The target is a two-component response regulator from Gammaproteobacteria, possibly a single domain of it.

Target sequence: MRSKLLIVEGNQDIAGILADYFEVQGAEVDFATNGELGFKLALESNFDAIILDLMLPKMDGLSVAKELRKQGCTTPILMLTALDDKQDLLNGFESGADDYLAKPFDLDVLNARISALIKRQQGRRSLRHIKIRQPRVKHG

Starting nanobody, numbered sequentially along the chain: QVQLVESGGGLVRTGGSLRLSCAASGSINSSYLTKWYRQAPGLQREWIATIYFGGRKDYASSVEGRFTGSRENEETVYLYLNNLEPEDTAVYYCEVVDVSSDTSYWGQGTQVTVSS

Predicted starting complex, target first:
Amino acid sequence: MRSKLLIVEGNQDIAGILADYFEVQGAEVDFATNGELGFKLALESNFDAIILDLMLPKMDGLSVAKELRKQGCTTPILMLTALDDKQDLLNGFESGADDYLAKPFDLDVLNARISALIKRQQGRRSLRHIKIRQPRVKHG
Amino acid sequence: QVQLVESGGGLVRTGGSLRLSCAASGSINSSYLTKWYRQAPGLQREWIATIYFGGRKDYASSVEGRFTGSRENEETVYLYLNNLEPEDTAVYYCEVVDVSSDTSYWGQGTQVTVSS
């Protein structure tokens, strides 16, 4: 019902618009302004999905996705990019991202893709015997 | 394709209040935000507030608690300036940003002057 999202985005305007949009939708939103902080937060808290910009300070979005998967994080990742090259899309999927959306983007399309990723992950959890871990909510 | 008109500036005494307006002509939706800046004589332009379409607001620490932004409708955002001090004297600008396309539109500014 209430989704918890992590937005990893160095551009404060983009981060703010995403937060504004998803909070109106009833989501709880946390931010990271760079890849290193995004990586840390994604491991310390349970999120339903991560919106991850490709172009990040300190640690780029491809590296964040790869390192998260190396650590066993299965949280759905939607990659945002200003680049529309098909090679960037292929690199995104090889990094462990689950979906990829180029800028410019429509917020309703982004929401639909995030919702689909969350629903698919919830279906995956329903098909397995559930190990319920106490989720930790972080407030930024 | 977005044109902006700021208004509401003027001369006020210390402790006074003003309401600034940023009126946009053109289509505005949830991918747009309005930022307020000010530039005092001899100083760099300073970001002071961001007003989001959905109601989120962010303020610079220098104005938090005294300035309040609000969206009237798709076209118009207000900035209420309260408890004005001479240091608030500046030209105030609004910027409308389409975040999805990284496109900015600027107004020409409105002068606020706070007398002792």

Every structure and binding outcome here comes from computation, and none is measured.

## Variant 1: Y52R and S100R

For this binder, Y52R with S100R is predicted to hinder binding greatly. In the parent sequence, the binder's CDR2 residue Y52 lies against target G16, I17 and D20, while its CDR3 residue S100 grazes target P104 and F105. The variant cannot be placed reliably. Losing the aromatic ring may be responsible, but neither substitution is isolated. Both are dropped.

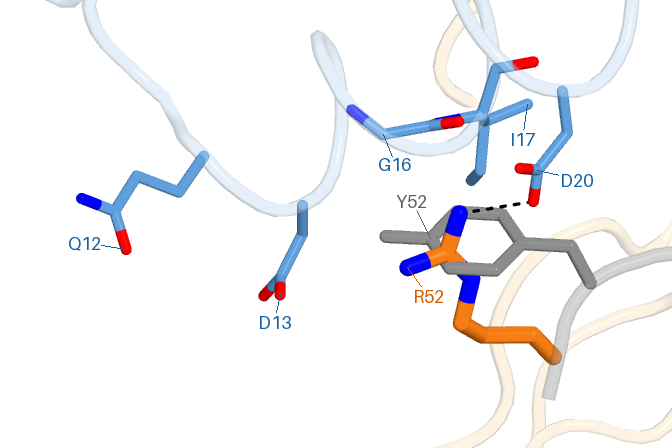
Y52R near target G16, I17 and D20, with the old side chain gray, the new one orange and target residues blue. In every panel, a dashed line is a polar contact in that particular model; some don't hold up in repeat predictions, and the text doesn't count them.

## Variant 2: K35N

Following K35N, the modelled complex is less stable. The binder's K35, in CDR1, forms a salt bridge with target D13. Neutral asparagine cannot replace that charge pair, and the binder adopts a different pose in which N35 just brushes target R120. The bridge probably helps orient the binder. K35 stays.

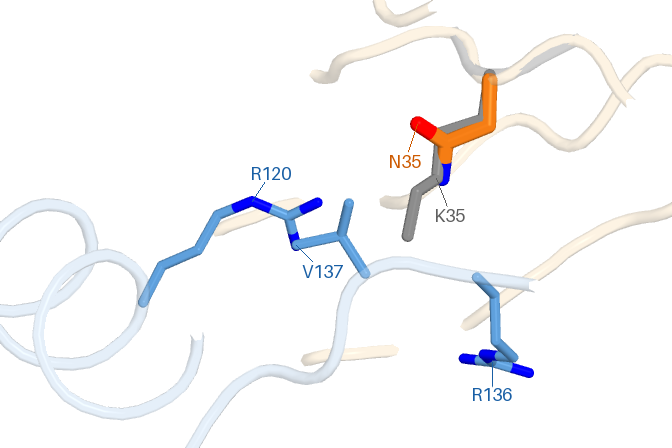
K35N near target R120, R136 and V137, with the old binder laid onto the new pose.

## Variant 3: S30A and Y52G

For S30A with Y52G, the model expects binding to fall sharply. The binder's S30, in CDR1, only skims target I17, Y21 and L107, whereas glycine at 52 removes a whole ring from the interface, which seems the likelier cause. No dependable pose emerges, and the parent sequence stands.

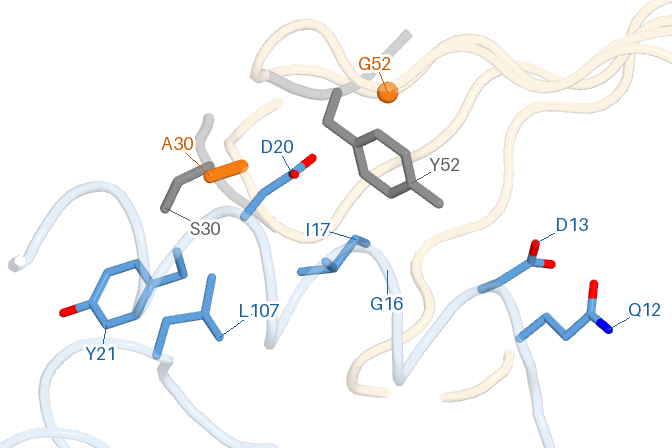
Y52G and S30A near target G16, I17, D20, Y21 and L107.

## Variant 4: Y52N and V97N

Y52N with V97N is predicted to hinder binding severely. Asparagine offers little of the flat surface that the binder's tyrosine presents to target G16 and I17, and the binder's V97, in CDR3, has only a marginal contact with target D13 to lose. The binding geometry becomes uncertain, and neither substitution is kept.

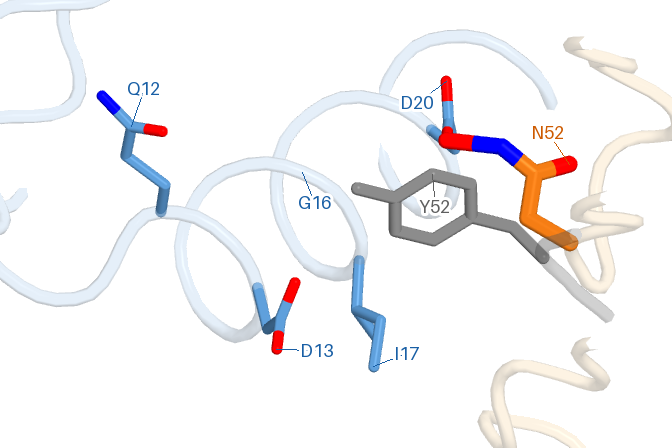
Y52N near target G16, I17 and D20.

## Variant 5: L33N and V97K

Following L33N and V97K, the computed complex is far less stable. The binder's L33, in CDR1, rests on target D13 and I17, with binder V97 near the same aspartate. Making both side chains polar leaves no reliable pose, perhaps because they are costly to bury. The parent sequence is unchanged.

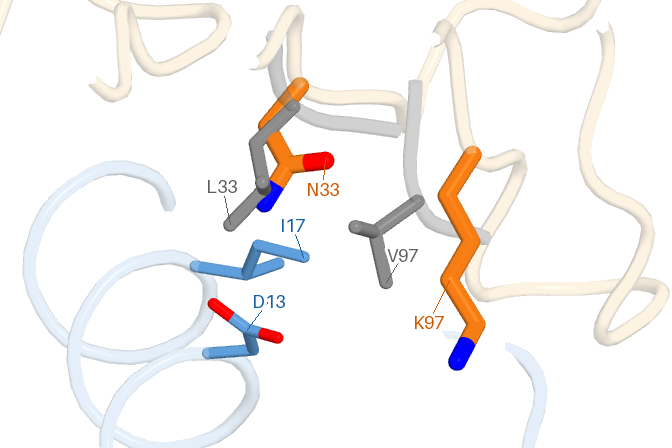
L33N and V97K near target D13 and I17.

## Variant 6: N29S and G54L

For N29S with G54L, the model expects binding to hold roughly steady. Binder position 29, in CDR1, has no consistent target contact before or after. In CDR2, L54 keeps glycine's backbone hydrogen bond to target D20 and adds packing against target D20, Y21 and V24. The extra contact brings no evident gain, so the pair is not adopted.

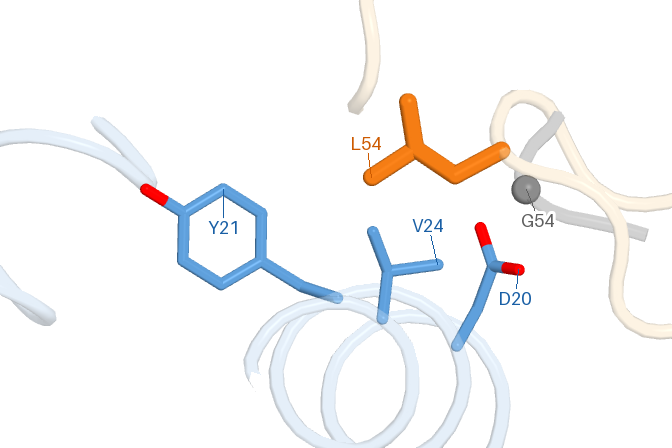
G54L near target D20, Y21 and V24.

## Variant 7: L33A and G55R

For this binder, L33A with G55R is predicted to help binding. The binder's A33 still meets target I17 but no longer reaches D13. In CDR2, R55 makes the same backbone hydrogen bond to target D20 as glycine. These contacts do not explain the gain, though less crowding at 33 or positive charge near an acidic helix could contribute. Both substitutions enter the parent sequence.

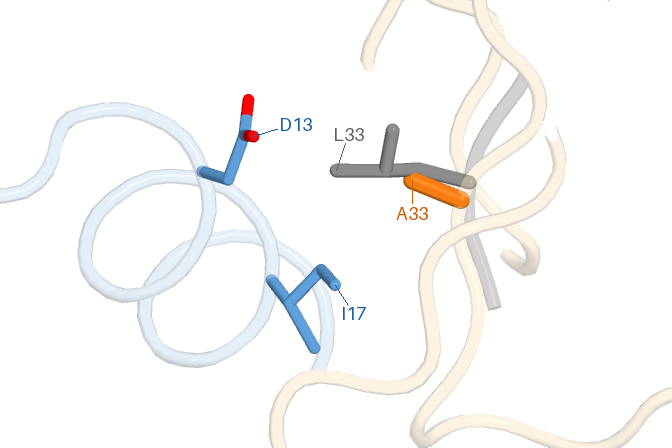
L33A near target D13 and I17.

## Variant 8: S31L

Following S31L, the modelled complex is much less stable. Binder position 31, in CDR1, sits against target L107 as either residue. Elsewhere, binder V99 gains contact with target L107, and binder S30 loses contact with target Y21. Although leucine suits a hydrophobic neighbour chemically, its bulk may displace the loop. S31 stays.

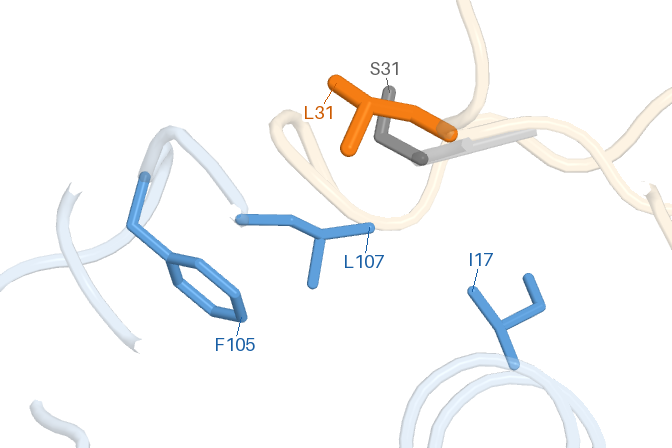
S31L near target I17, F105 and L107.

## Variant 9: Y32F and G54V

For Y32F with G54V, the model expects a steep fall in binding. Binder position 32, in CDR1, grazes target I17 with or without its hydroxyl. Binder V54 retains the backbone hydrogen bond to target D20 and adds packing against D20 and V24. The contacts leave the loss unexplained, though a beta-branched residue could strain the loop. Neither substitution is retained.

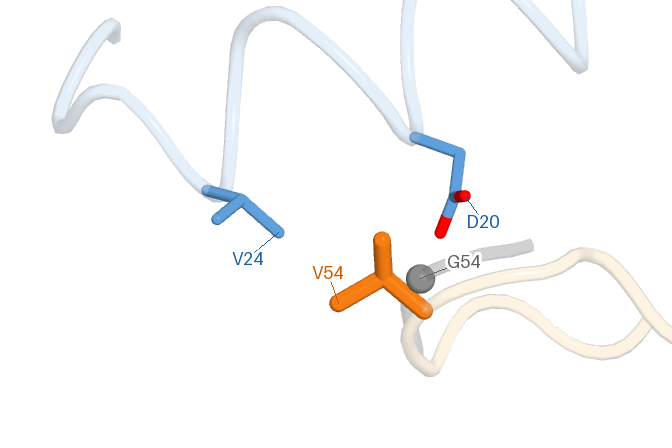
G54V near target D20 and V24.

## Variant 10: G54H

G54H is predicted to help binding. The binder's H54 preserves the backbone hydrogen bond to target D20 and settles against D20 and V24. Binder R55 also gains contact with target V24, while binder S30 loses target Y21. A polar ring plausibly suits this boundary between charged and hydrophobic surface. H54 joins the parent sequence.

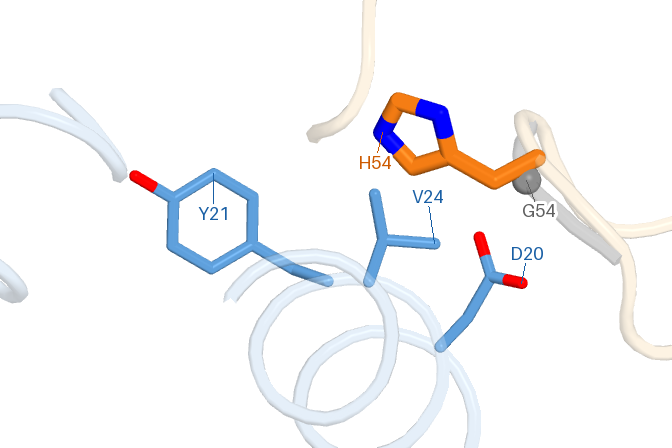
G54H near target D20, Y21 and V24.

## Variant 11: H54L and V99I

Following H54L and V99I, the computed complex is less stable. Binder L54 keeps histidine's contacts and adds target Y21. In CDR3, I99 keeps valine's packing against target I14 and I17 and extends to F105. Added contacts alone do not account for the decline, which might reflect losing a polar ring beside target D20. The pair is dropped.

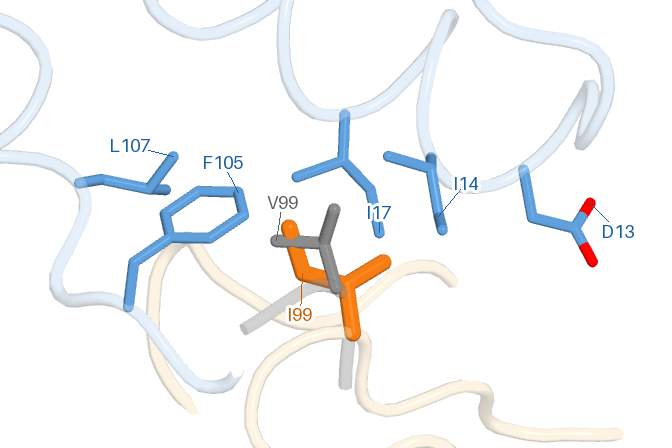
V99I near target I14, I17 and F105.

## Variant 12: Y32T and H54L

For Y32T with H54L, the model expects binding to fall a long way. Binder T32, like tyrosine, only brushes target I17, and binder L54 again adds target Y21 to its contacts with D20 and V24. H54L is shared with the previous variant, making it a suspect without isolating it. The parent sequence stands.

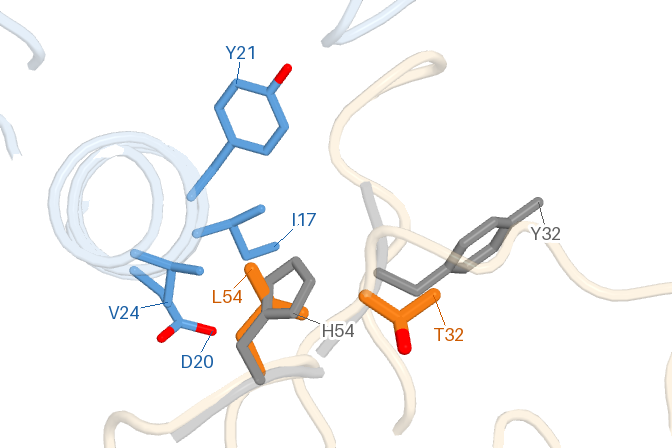
H54L and Y32T near target I17, D20, Y21 and V24.

## Variant 13: Y32T and V99I

For this binder, Y32T with V99I is predicted to help binding. Binder T32 remains at the edge of target I17, while binder I99 reaches target F105 as well as I14 and I17. Its extra carbon may fill this hydrophobic patch better, although the credit belongs to the pair. Each fares poorly alongside H54L, strengthening the suspicion against that leucine. Both are carried forward.

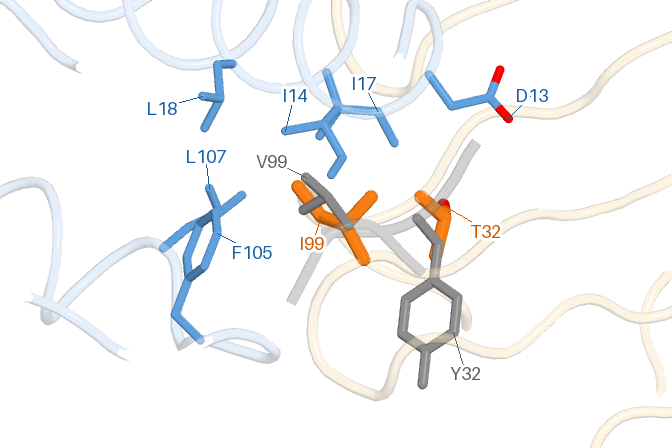
V99I and Y32T near target I14, I17 and F105.

## Variant 14: H54L and R55S

Following H54L and R55S, the modelled complex is about equally stable. Binder L54 matches histidine's contacts with target D20 and V24. Binder S55 keeps its backbone hydrogen bond to target D20 but lacks arginine's bond to the target E23 backbone, and binder F53 loses its backbone bond to D20. The contacts do not show why this is tolerated. Leucine at 54 may fit better beside a small residue, as in variant 6. The parent sequence is retained.

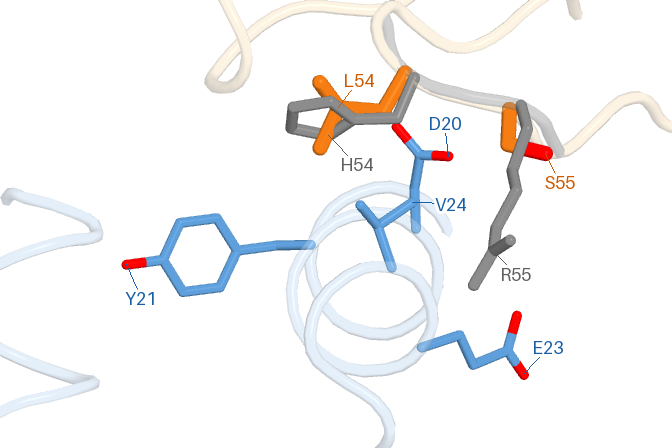
H54L and R55S near target D20, Y21, E23 and V24.

## Variant 15: K35N

For K35N in the current parent sequence, the model expects binding to drop sharply. The salt bridge to target D13 is removed, and the binder has no trustworthy placement. The substitutions adopted since variant 2 apparently cannot compensate for this charge pair, so K35 stays.

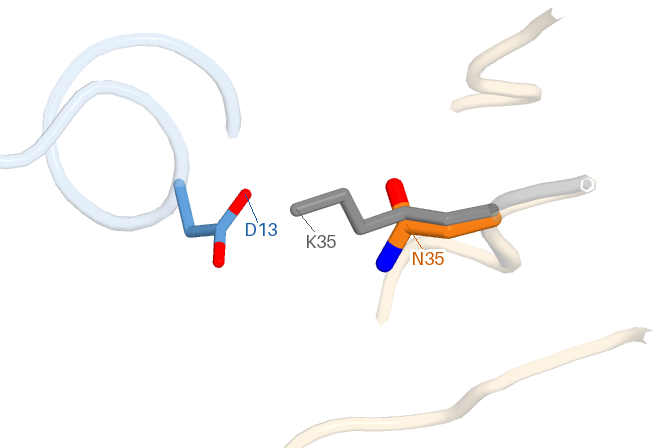
K35N near target D13, with the variant laid onto the earlier design's pose.

## Variant 16: S31D and Y52T

S31D with Y52T is predicted to hinder binding strongly. Binder D31 still meets target L107, but now puts a charge against a hydrophobic side chain. Binder T52 touches and hydrogen bonds to target D20 while giving up tyrosine's coverage of G16 and I17. Either change could be costly, and both are discarded.

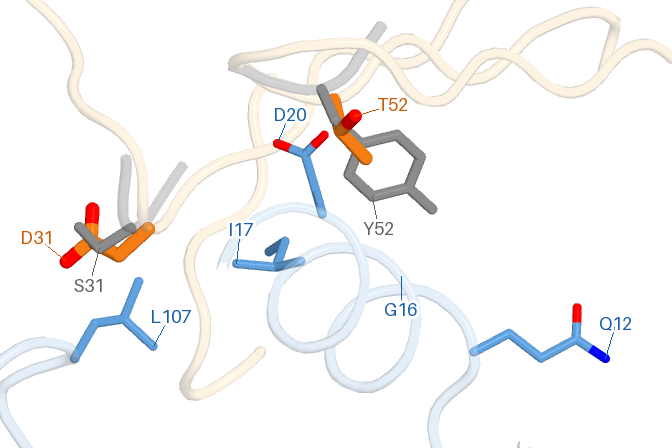
Y52T and S31D near target G16, I17, D20 and L107.

## Variant 17: A33Q and R56K

Following A33Q and R56K, the computed complex is far less stable. In the parent sequence, binder A33 touches target I17. Binder R56, in CDR2, lies against target A19, D20 and F31, with a backbone hydrogen bond to D20 and a salt bridge to E23. The variant finds no reliable pose. Lysine may not reproduce arginine's broad, flat tip, or glutamine may crowd the target. Neither is kept.

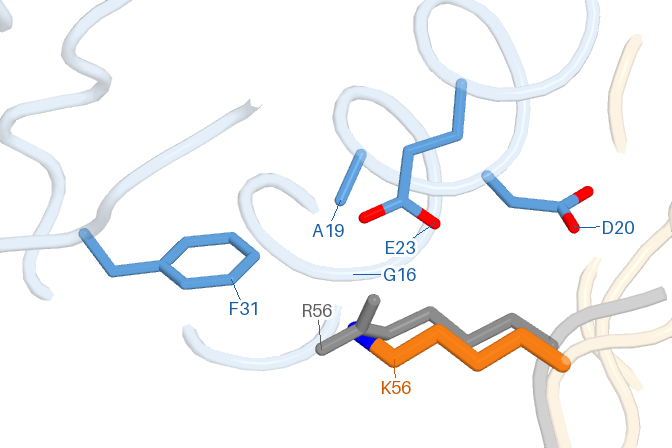
R56K near target A19, D20, E23 and F31, with the variant laid onto the earlier design's pose.

## Variant 18: F53W and S100A

For F53W with S100A, the model expects binding to hold at about the same level. Binder position 53, in CDR2, bonds to target D20 through its backbone with either ring, and binder position 100 still only skims target P104 and F105. Neither side chain appears closely engaged, and the parent sequence is unchanged.

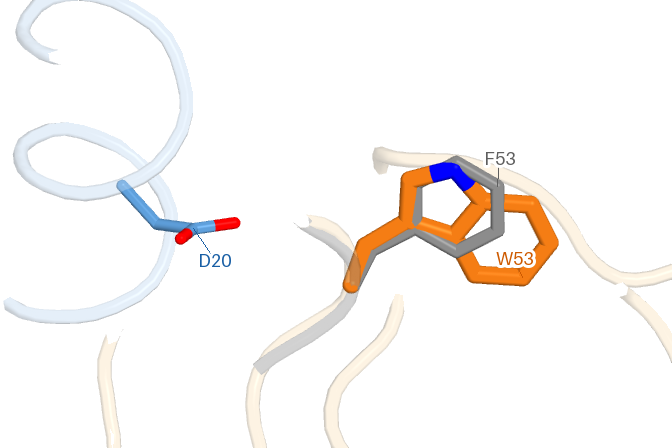
F53W near target D20.

## Final design

The best design is variant 13, which carries Y32T, L33A, G54H, G55R and V99I and is predicted to bind far better than the starting nanobody, with a confidently modelled interface.

Final sequence: QVQLVESGGGLVRTGGSLRLSCAASGSINSSTATKWYRQAPGLQREWIATIYFHRRKDYASSVEGRFTGSRENEETVYLYLNNLEPEDTAVYYCEVVDISSDTSYWGQGTQVTVSS

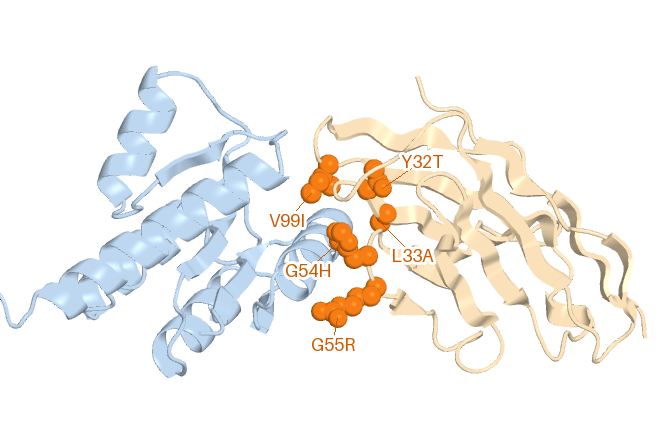
The whole final complex, with the target pale blue, the binder pale orange and side chains that differ from the start as orange spheres.

## What this target wants

The predictions favor a binder that follows the target helix from D13 to V24, pairing its acidic residues and covering its hydrophobic ones. Binder K35 supplies the positive charge for target D13, and binder R56 does so for target E23. Between them, binder Y52 lays an aromatic ring over target G16 and I17, while the backbone of binder residues 53 to 56 hydrogen bonds to target D20. Every variant lacking Y52 or R56 fares far worse, although each also carries another substitution.

Around this core, the predictions favor histidine at binder position 54, against target D20 and V24, the only gain traced to a single substitution. They also favor a small alanine at 33 against target I17, arginine at 55, threonine at 32, and a hydrophobic isoleucine at 99 reaching target I14, I17 and F105, each supported only as part of a pair.

The predictions argue against removing the binder's charge at 35 or ring at 52, and against bulky leucine at 31. More tentatively, they disfavor a charge at 31, polar amides at 33, and leucine or valine at 54 beside R55. Added contact alone does not reliably improve predicted binding.